# Side-chain swaps in a minibinder against a Spirosoma DinB family protein

## The starting design and its placement

The starting design is a 67-residue helical minibinder directed at a DinB family protein from Spirosoma. All structures and outcomes described here are model predictions, and none comes from an experiment.

Target sequence: MNNQELSNELNLQFTELLRMLSSLSEEELNQVPFEGSWTAAQVGDHLSKGYNILPILSGNTEPANRPIDEKLDGIRAVFLDFSTKLESPEEIVPDGGPFEKAELIGRLTTQTQLLTSFAQHNDLTLVCLDSELPQIGTLTRYEWLSFMGIHTQRHIHQLQKIIQHLNNALLATR

Starting binder sequence: QISREEYERLLREARARLKAFYEKNGARRYAELANVPLSEEAKAEKEEIMNRYTFLAQQEALFFQQQ

Here is the predicted structure of the unmutated complex.
């Protein structure tokens, strides 16, 4: 996959995320949809914290001695298995809220645009040395960026459930 | 918009600042900061460093709009 194809695939996920969050009022964004769930705004905040990879992408790198996408199938198997509960690292656990809609959407818009721009214009074959995924190891720039799309896709699935619960609660009060 | 030479200089400075920051907080690599409790002063410094990376990424994006 070339740089433009990756950037286009990322943008599909990012655009869908932003569409879903924008479709909710500020009150709905901050409403707990069912016991034990994050709010939609908390999902957005979690993703925003996870997108904070520019220091990794622009940090210490070296040429890869393996296929640049080698680790993606393993990442997909873990993150796109929606029957599996995954624990978030402490740094990307969302804040408690409530969140201002304009601030959250603006922050996410900026971060996702910068990730797609990086994907279009930089050498994605390099291994990023300053961070690893647990049990997977270091990733190439290509793999880090692809992982942002995969992680977003997982949380789009979660948001679909959240929105469904919010809509069902509205119908139940008719 | 900054020049490409200025961009490269500021990126080197941001990397050096980040390295000094995580070493001061007991980490060997950027990734280890995720598990380090930071004082409010350290959190503010981290945010400033992240904002610098955001600014530089915005400048880099502008270089390609001119091609």
């Amino acid at each position: 996959m070339n740089n433009q194809e990756l950037s286009n695939e990322l943008n599909l996920q990012f655009t869908e995320l932003l569409r879903m969050l924008s479709s909710l009022s500020e009150e709905e964004l901050n409403q707990v949809p069912f016991e034990g769930s994050w709010t939609a705004a908390q999902v957005g905040d979690h993703l925003s914290k996870g997108y904070n990879i520019l220091p990794i992408l622009s940090g210490n790198t070296e040429p890869a001695n393996r296929p640049i996408d080698e680790k993606l199938d393993g990442i997909r198997a873990v993150f796109l298995d929606f029957s599996t509960k995954l624990e978030s690292p402490e740094e990307i656990v969302p804040d408690g809220g409530p969140f201002e809609k304009a601030e959250l959407i603006g922050r996410l818009t900026t971060q996702t645009q910068l990730l797609t721009s990086f994907a279009q214009h930089n050498d994605l074959t390099l291994v990023c040395l300053d961070s690893e995924l647990p049990q997977i190891g270091t990733l190439t720039r290509y793999e880090w960026l692809s992982f942002m799309g995969i992680h977003t896709q997982r949380h789009i699935h979660q948001l679909q459930k959240i929105i469904q619960h919010l809509n069902n609660a509205l119908l139940a009060t008719r | 918009q900054i020049s490409r030479e200025e961009y490269e200089r500021l990126l080197r400075e941001a990397r050096a600042r980040l390295k000094a920051f995580y070493e001061k907080n007991g980490a060997r690599r950027y990734a280890e900061l995720a598990n380090v409790p930071l004082s409010e002063e350290a959190k503010a410094e981290k945010e400033e460093i992240m904002n610098r990376y955001t600014f530089l990424a915005q400048q880099e994006a502008l270089f390609f709009q001119q091609q």

The binder's Leu18 (helix 1), Tyr30 (helix 2), Met50 and Tyr53 (both helix 3) gather around target Pro55, and its Arg15 hydrogen-bonds to the backbone of target Ser58. Further along helix 3, Ala57 and Gln58 meet target Leu114, Glu60 hydrogen-bonds to target Asn122, and Phe64 rests against target His121. Binder Arg29 and Lys46 form salt bridges with target Glu132 and Glu91, respectively.

Each design applies its swaps to the running best, initially this starting design, and is compared with it. Swaps always refer to binder residues.

## The side facing target Glu91

With p.Tyr30Arg + p.Ala34Tyr, both in helix 2, predicted affinity decreases. Tyr30 lies against target Pro55 and Ile56. Arginine keeps the Ile56 contact and adds a salt bridge to target Glu91 and a hydrogen bond to the backbone of target Asn52, but leaves Pro55. Tyr34 reaches target Pro89 and Pro134 and makes a backbone hydrogen bond with Glu91, while binder Glu60 loses its bond to target Asn122. The new polar contacts may not repay the loss of an aromatic ring over Pro55, although the two swaps cannot be judged separately. Neither is kept.

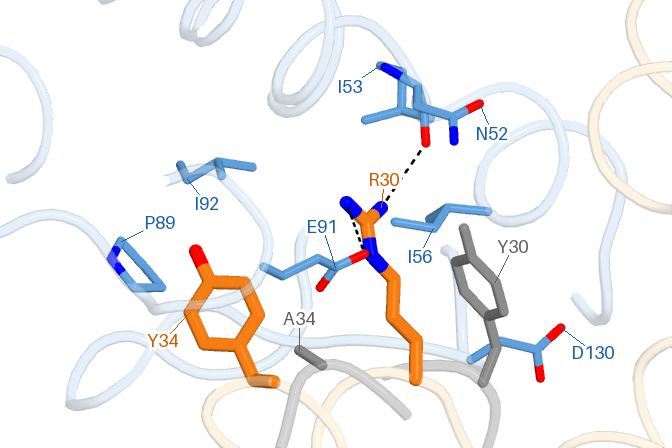
The p.Tyr30Arg + p.Ala34Tyr swaps near target Asn52, Ile56, Pro89 and Glu91, with old side chains in gray, new ones in orange and target residues in blue. Dashes in these pictures mark polar contacts in a single prediction; the text counts only contacts that most of the models share.

The helix 3 pair p.Ala44Arg + p.Lys46Tyr makes the modelled interaction much weaker. Ala44 has no persistent contact with the target, whereas Lys46 pairs with target Glu91, a salt bridge that neutral tyrosine cannot form. That loss is a plausible cause, but the variant cannot be placed reliably on the target, and Arg44 may also contribute. The starting design remains the running best.

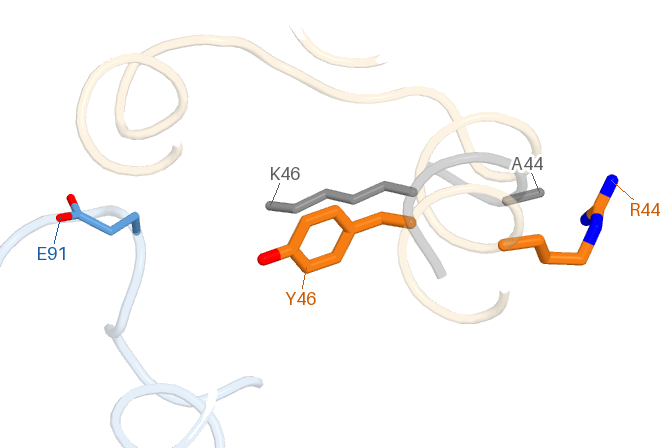
The p.Ala44Arg + p.Lys46Tyr design in close-up, with target Glu91.

## Helix 3, from its end to its middle

For p.Phe64Arg, near the end of helix 3, predicted affinity increases greatly. Phenylalanine sits against target His121, while arginine lies along target Asn122 and Asp123. A long, positively charged side chain probably suits this polar, acidic loop better than a ring does.

The binder also shifts. Its Arg15, Tyr30 and Asn35 gain hydrogen bonds to the backbones of target Gly59, Asn52 and Glu91, respectively, and its contacts with target Ser131 and Glu132 fall away. The benefit may therefore be spread across the interface. This design becomes the running best.

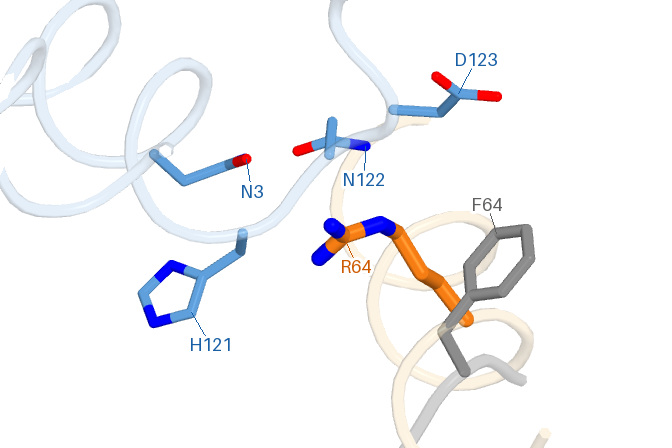
The p.Phe64Arg swap near target His121, Asn122 and Asp123, with the old binder laid onto the new pose.

A large decrease in predicted affinity follows p.Tyr53Phe, in the middle of helix 3. Both rings contact target Leu54, Pro55 and Ser58, so the local contacts do not explain the result. Removing the hydroxyl does move the binder, however. Its Tyr30 loses target Pro55 and the bond to Asn52, its Asn35 loses the bond to target Glu91, and its Arg15 approaches the like-charged target Arg141. New contacts with target Asp130 apparently fail to compensate. The hydroxyl may help to set the binder's position, and Tyr53 stays.

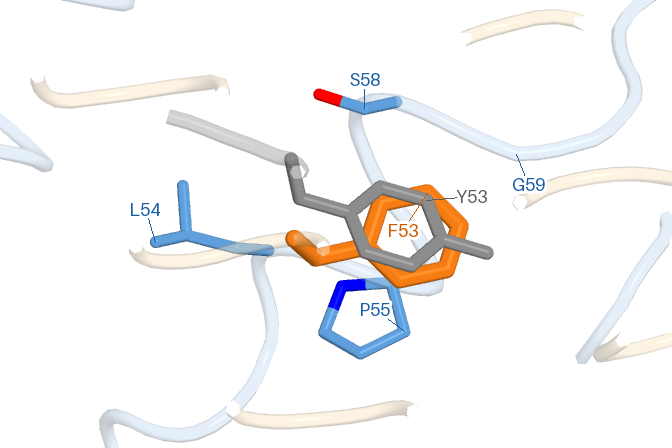
The p.Tyr53Phe swap beside target Leu54, Pro55, Ser58 and Gly59.

## Around target Asn52

The modelled interaction gets weaker with p.Ala34Met in helix 2. Alanine only grazes target Lys49, and methionine, despite its length, merely brushes Lys49, Asn52 and Ile92. The neighbouring binder Asn35 meanwhile loses its hydrogen bond to the backbone of target Glu91. Extra bulk seems to disturb this edge without finding a pocket, a reading that also fits the earlier design containing Tyr34. Alanine is retained.

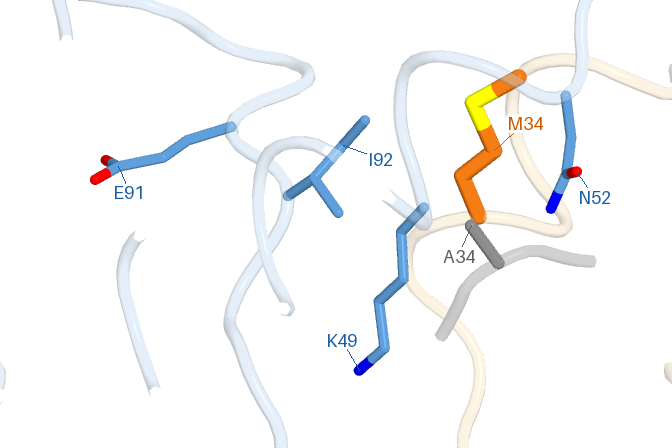
The p.Ala34Met swap with target Lys49, Asn52, Glu91 and Ile92.

When p.Met50Gln is made in helix 3, predicted affinity decreases sharply. Methionine lies against target Pro55. Glutamine, similar in size but polar, instead contacts and hydrogen-bonds to target Asn52, and binder Glu60 loses its bond to target Asn122. Nonpolar cover for the proline appears to be worth more than a hydrogen bond that water could also supply. The running best keeps Met50.

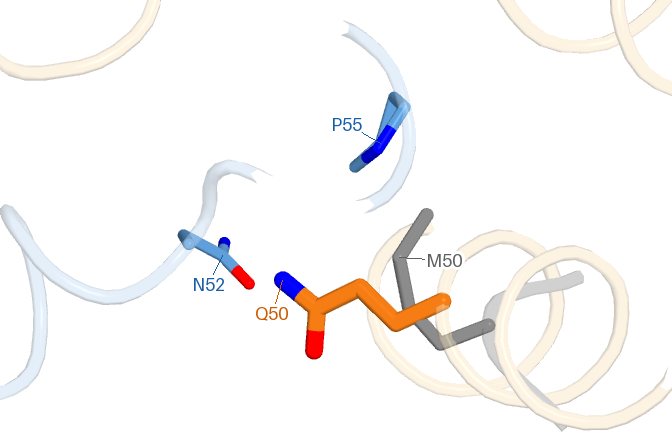
The p.Met50Gln swap next to target Asn52 and Pro55.

## The contacts at target Ser58 and Asn122

Combining p.Arg15His + p.Arg64Lys gives a far weaker modelled interaction. From helix 1, Arg15 hydrogen-bonds to the backbones of target Ser58 and Gly59, which the shorter histidine hardly reaches. Lys64 keeps the positive charge and the contact with target Asn122, but no longer meets Asp123. Binder Tyr53 also comes away from target Leu54. Both swaps remove a guanidinium group and some reach, so either could be responsible. Both arginines stay.

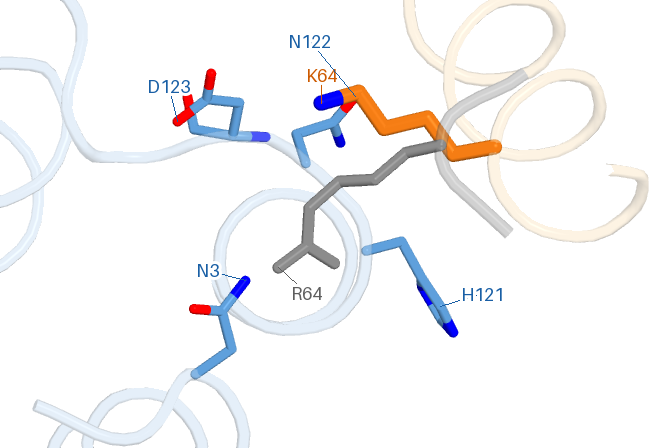
The p.Arg64Lys swap near target His121, Asn122 and Asp123.

Predicted affinity decreases steeply with p.Leu11Tyr in helix 1. Leucine makes only a glancing contact with target Ser58, and the tyrosine variant has no dependable placement on the target. So faint a contact does little to explain the loss, though the larger ring might crowd its surroundings. The swap is dropped.

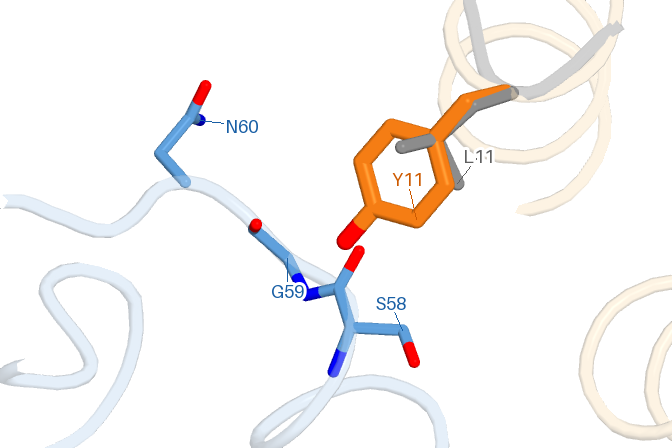
The p.Leu11Tyr variant laid onto the earlier design's pose, near target Ser58, Gly59 and Asn60.

At the same position, p.Leu11Asn makes the modelled interaction much weaker, and the binder's placement is again uncertain. Asparagine is small and polar, so crowding cannot account for both results. Leucine's shape and nonpolar character may instead support the binder's own helix packing, or position the Arg15 one turn away. Leu11 remains.

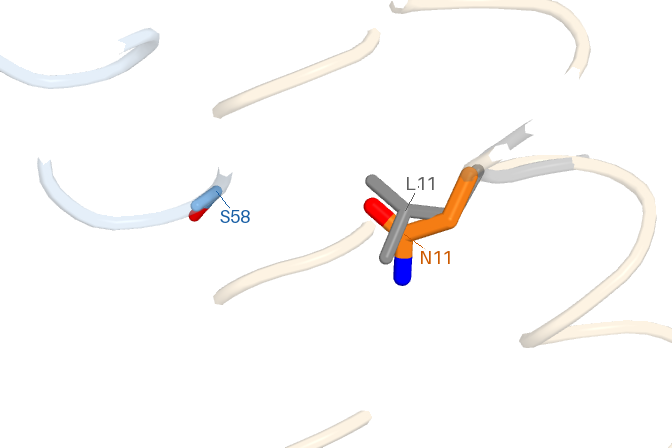
The p.Leu11Asn variant laid onto the earlier design's pose, beside target Ser58.

The helix 1 swaps p.Arg15Thr + p.Leu18Lys bring a large decrease in predicted affinity. No trustworthy complex emerges, so only the old contacts can be interpreted. Threonine is probably too short to reproduce arginine's bonds to target Ser58 and Gly59, and lysine puts a charge where leucine meets the nonpolar target Pro55. Their separate effects are unknown, and neither is carried forward.

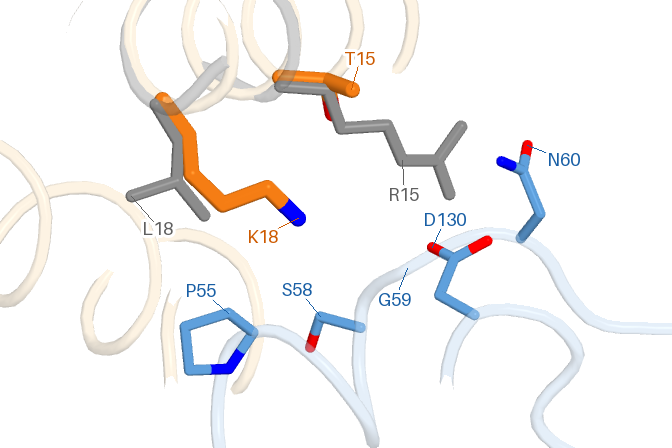
The p.Arg15Thr + p.Leu18Lys variant laid onto the earlier design's pose, near target Pro55, Ser58, Gly59 and Asp130.

On its own, p.Arg15Glu leaves the modelled interaction far weaker, with no well-defined position for the binder. Arginine can donate hydrogen bonds to backbone carbonyls, as it presumably does at target Ser58 and Gly59. Glutamate is shorter, oppositely charged and normally unable to donate them. This single swap points to Arg15 itself as important, and the running best is unchanged.

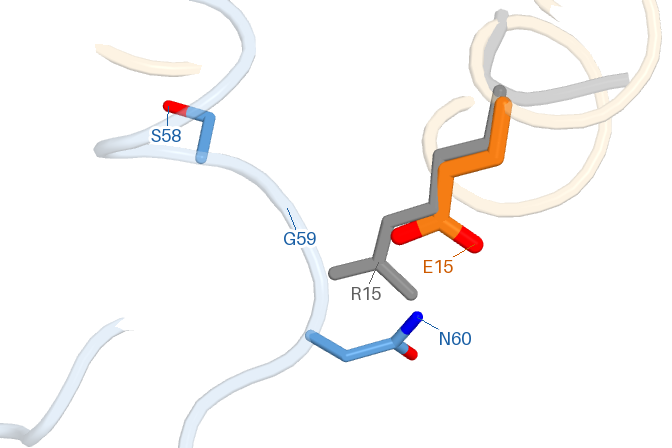
The p.Arg15Glu variant laid onto the earlier design's pose, by target Ser58, Gly59 and Asn60.

## Along target His121 and Leu114

Predicted affinity decreases greatly for p.Arg64Tyr. Tyrosine gives up target Asn122 and Asp123 and settles against His121, as phenylalanine does in the starting design. The binder shifts and recovers its old contacts with target Ser131 and Glu132, while its Arg15 and Asn35 lose their bonds to target Gly59 and Glu91. Both aromatic residues at this position thus seem to promote a less favorable placement. Arg64 is kept.

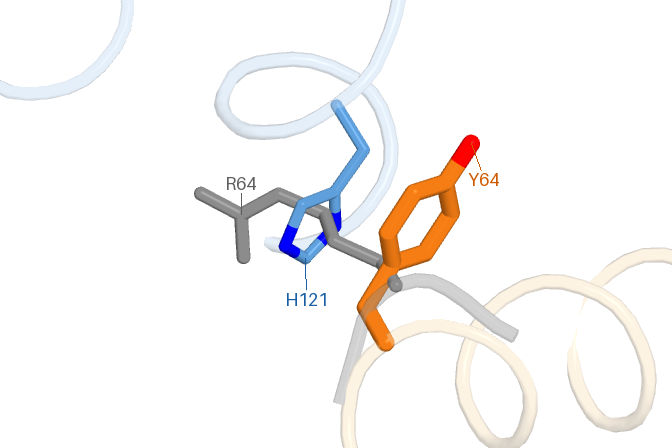
The p.Arg64Tyr swap at target His121, with the old binder laid onto the new pose.

With p.Ala61Gly, about a turn earlier in helix 3, the modelled interaction gets stronger. Alanine presses against target His121, whereas glycine only skims His121 and Asn122, and no other contacts change. The contacts offer no clear explanation, and glycine usually destabilizes a helix, but removing the methyl group may ease a tight fit. This design is the new running best.

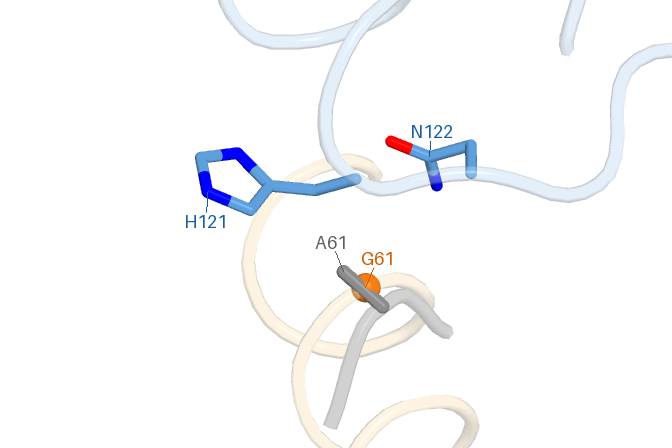
The p.Ala61Gly swap beside target His121 and Asn122.

An increase in predicted affinity accompanies p.Ala31Met + p.Thr54Ala. In helix 2, Ala31 is scarcely in touch with target Ser131, while methionine reaches target Ile56 and extends the nonpolar contact beside Pro55. In helix 3, alanine preserves threonine's contact with target Leu114 and is the better helix former. The gain comes despite the loss of hydrogen bonds from binder Glu60 to target Asn122 and from binder Arg64 to the backbone of target His121. Either swap or both may be responsible, and both enter the running best.

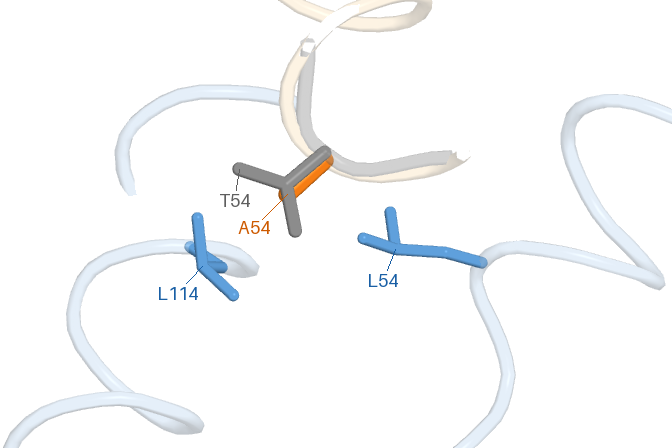
The p.Thr54Ala swap with target Leu54 and Leu114.

## Helix 1 at target Ser58 and Gly59

The modelled interaction gets much weaker with p.Arg15Trp. The backbone bonds to target Ser58 and Gly59 disappear, and the binder adopts a different placement, with tryptophan against target Leu54, Phe118, His121 and Asn122. The large ring finds a surface to lie on, but apparently at the cost of the arrangement that arginine helps to hold. The swap is not kept.

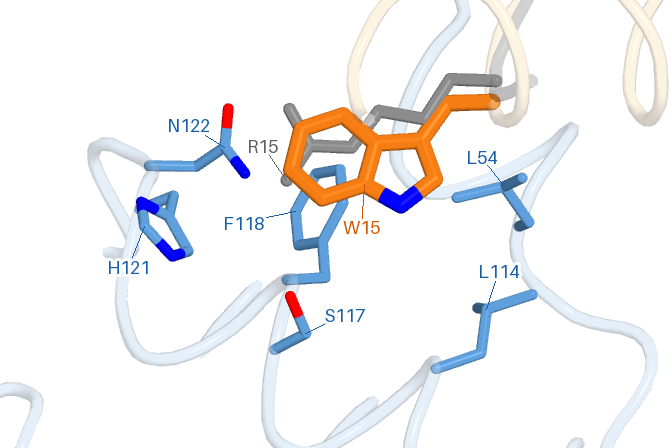
The p.Arg15Trp swap near target Leu54, Phe118, His121 and Asn122, with the old binder laid onto the new pose.

## The resulting interface

The best design overall carries p.Ala31Met + p.Thr54Ala + p.Ala61Gly + p.Phe64Arg. Its predicted affinity is far higher than that of the starting design, and its interface is modelled with confidence.

Final binder sequence: QISREEYERLLREARARLKAFYEKNGARRYMELANVPLSEEAKAEKEEIMNRYAFLAQQEGLFRQQQ

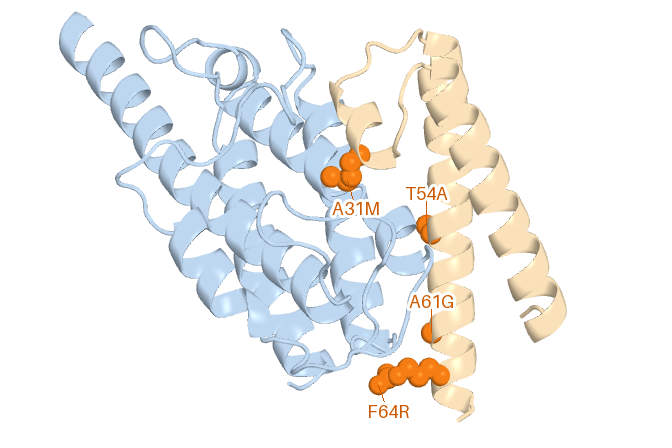
The whole final complex, with the target in pale blue, the binder in pale orange and the side chains that differ from the start as orange spheres.

## What the target wants from a binder

The predictions favor nonpolar and aromatic cover over target Leu54, Pro55 and Ile56, supplied by binder Leu18, Tyr30, Met31, Met50 and Tyr53. The single-swap evidence is clearest for methionine at position 50 and for tyrosine, hydroxyl included, at position 53. Arginine is favored on either flank, at position 15 for the backbone of target Ser58 and Gly59, and at position 64 for target Asn122 and Asp123.

Small side chains suit the close approaches: binder Ala34 by target Ile92, Ala54 by Leu114, Ala57 by Phe118 and Gly61 by His121. Further polar contacts link binder Asn35 to the backbones of target Glu91 and Val93, and binder Glu60 to target Arg141.

The predictions argue against replacing Arg15, adding bulk at position 34, placing an aromatic ring at position 64, or trading cover of target Pro55 for a polar contact. They also favor keeping Leu11, even though it makes so little direct contact with the target.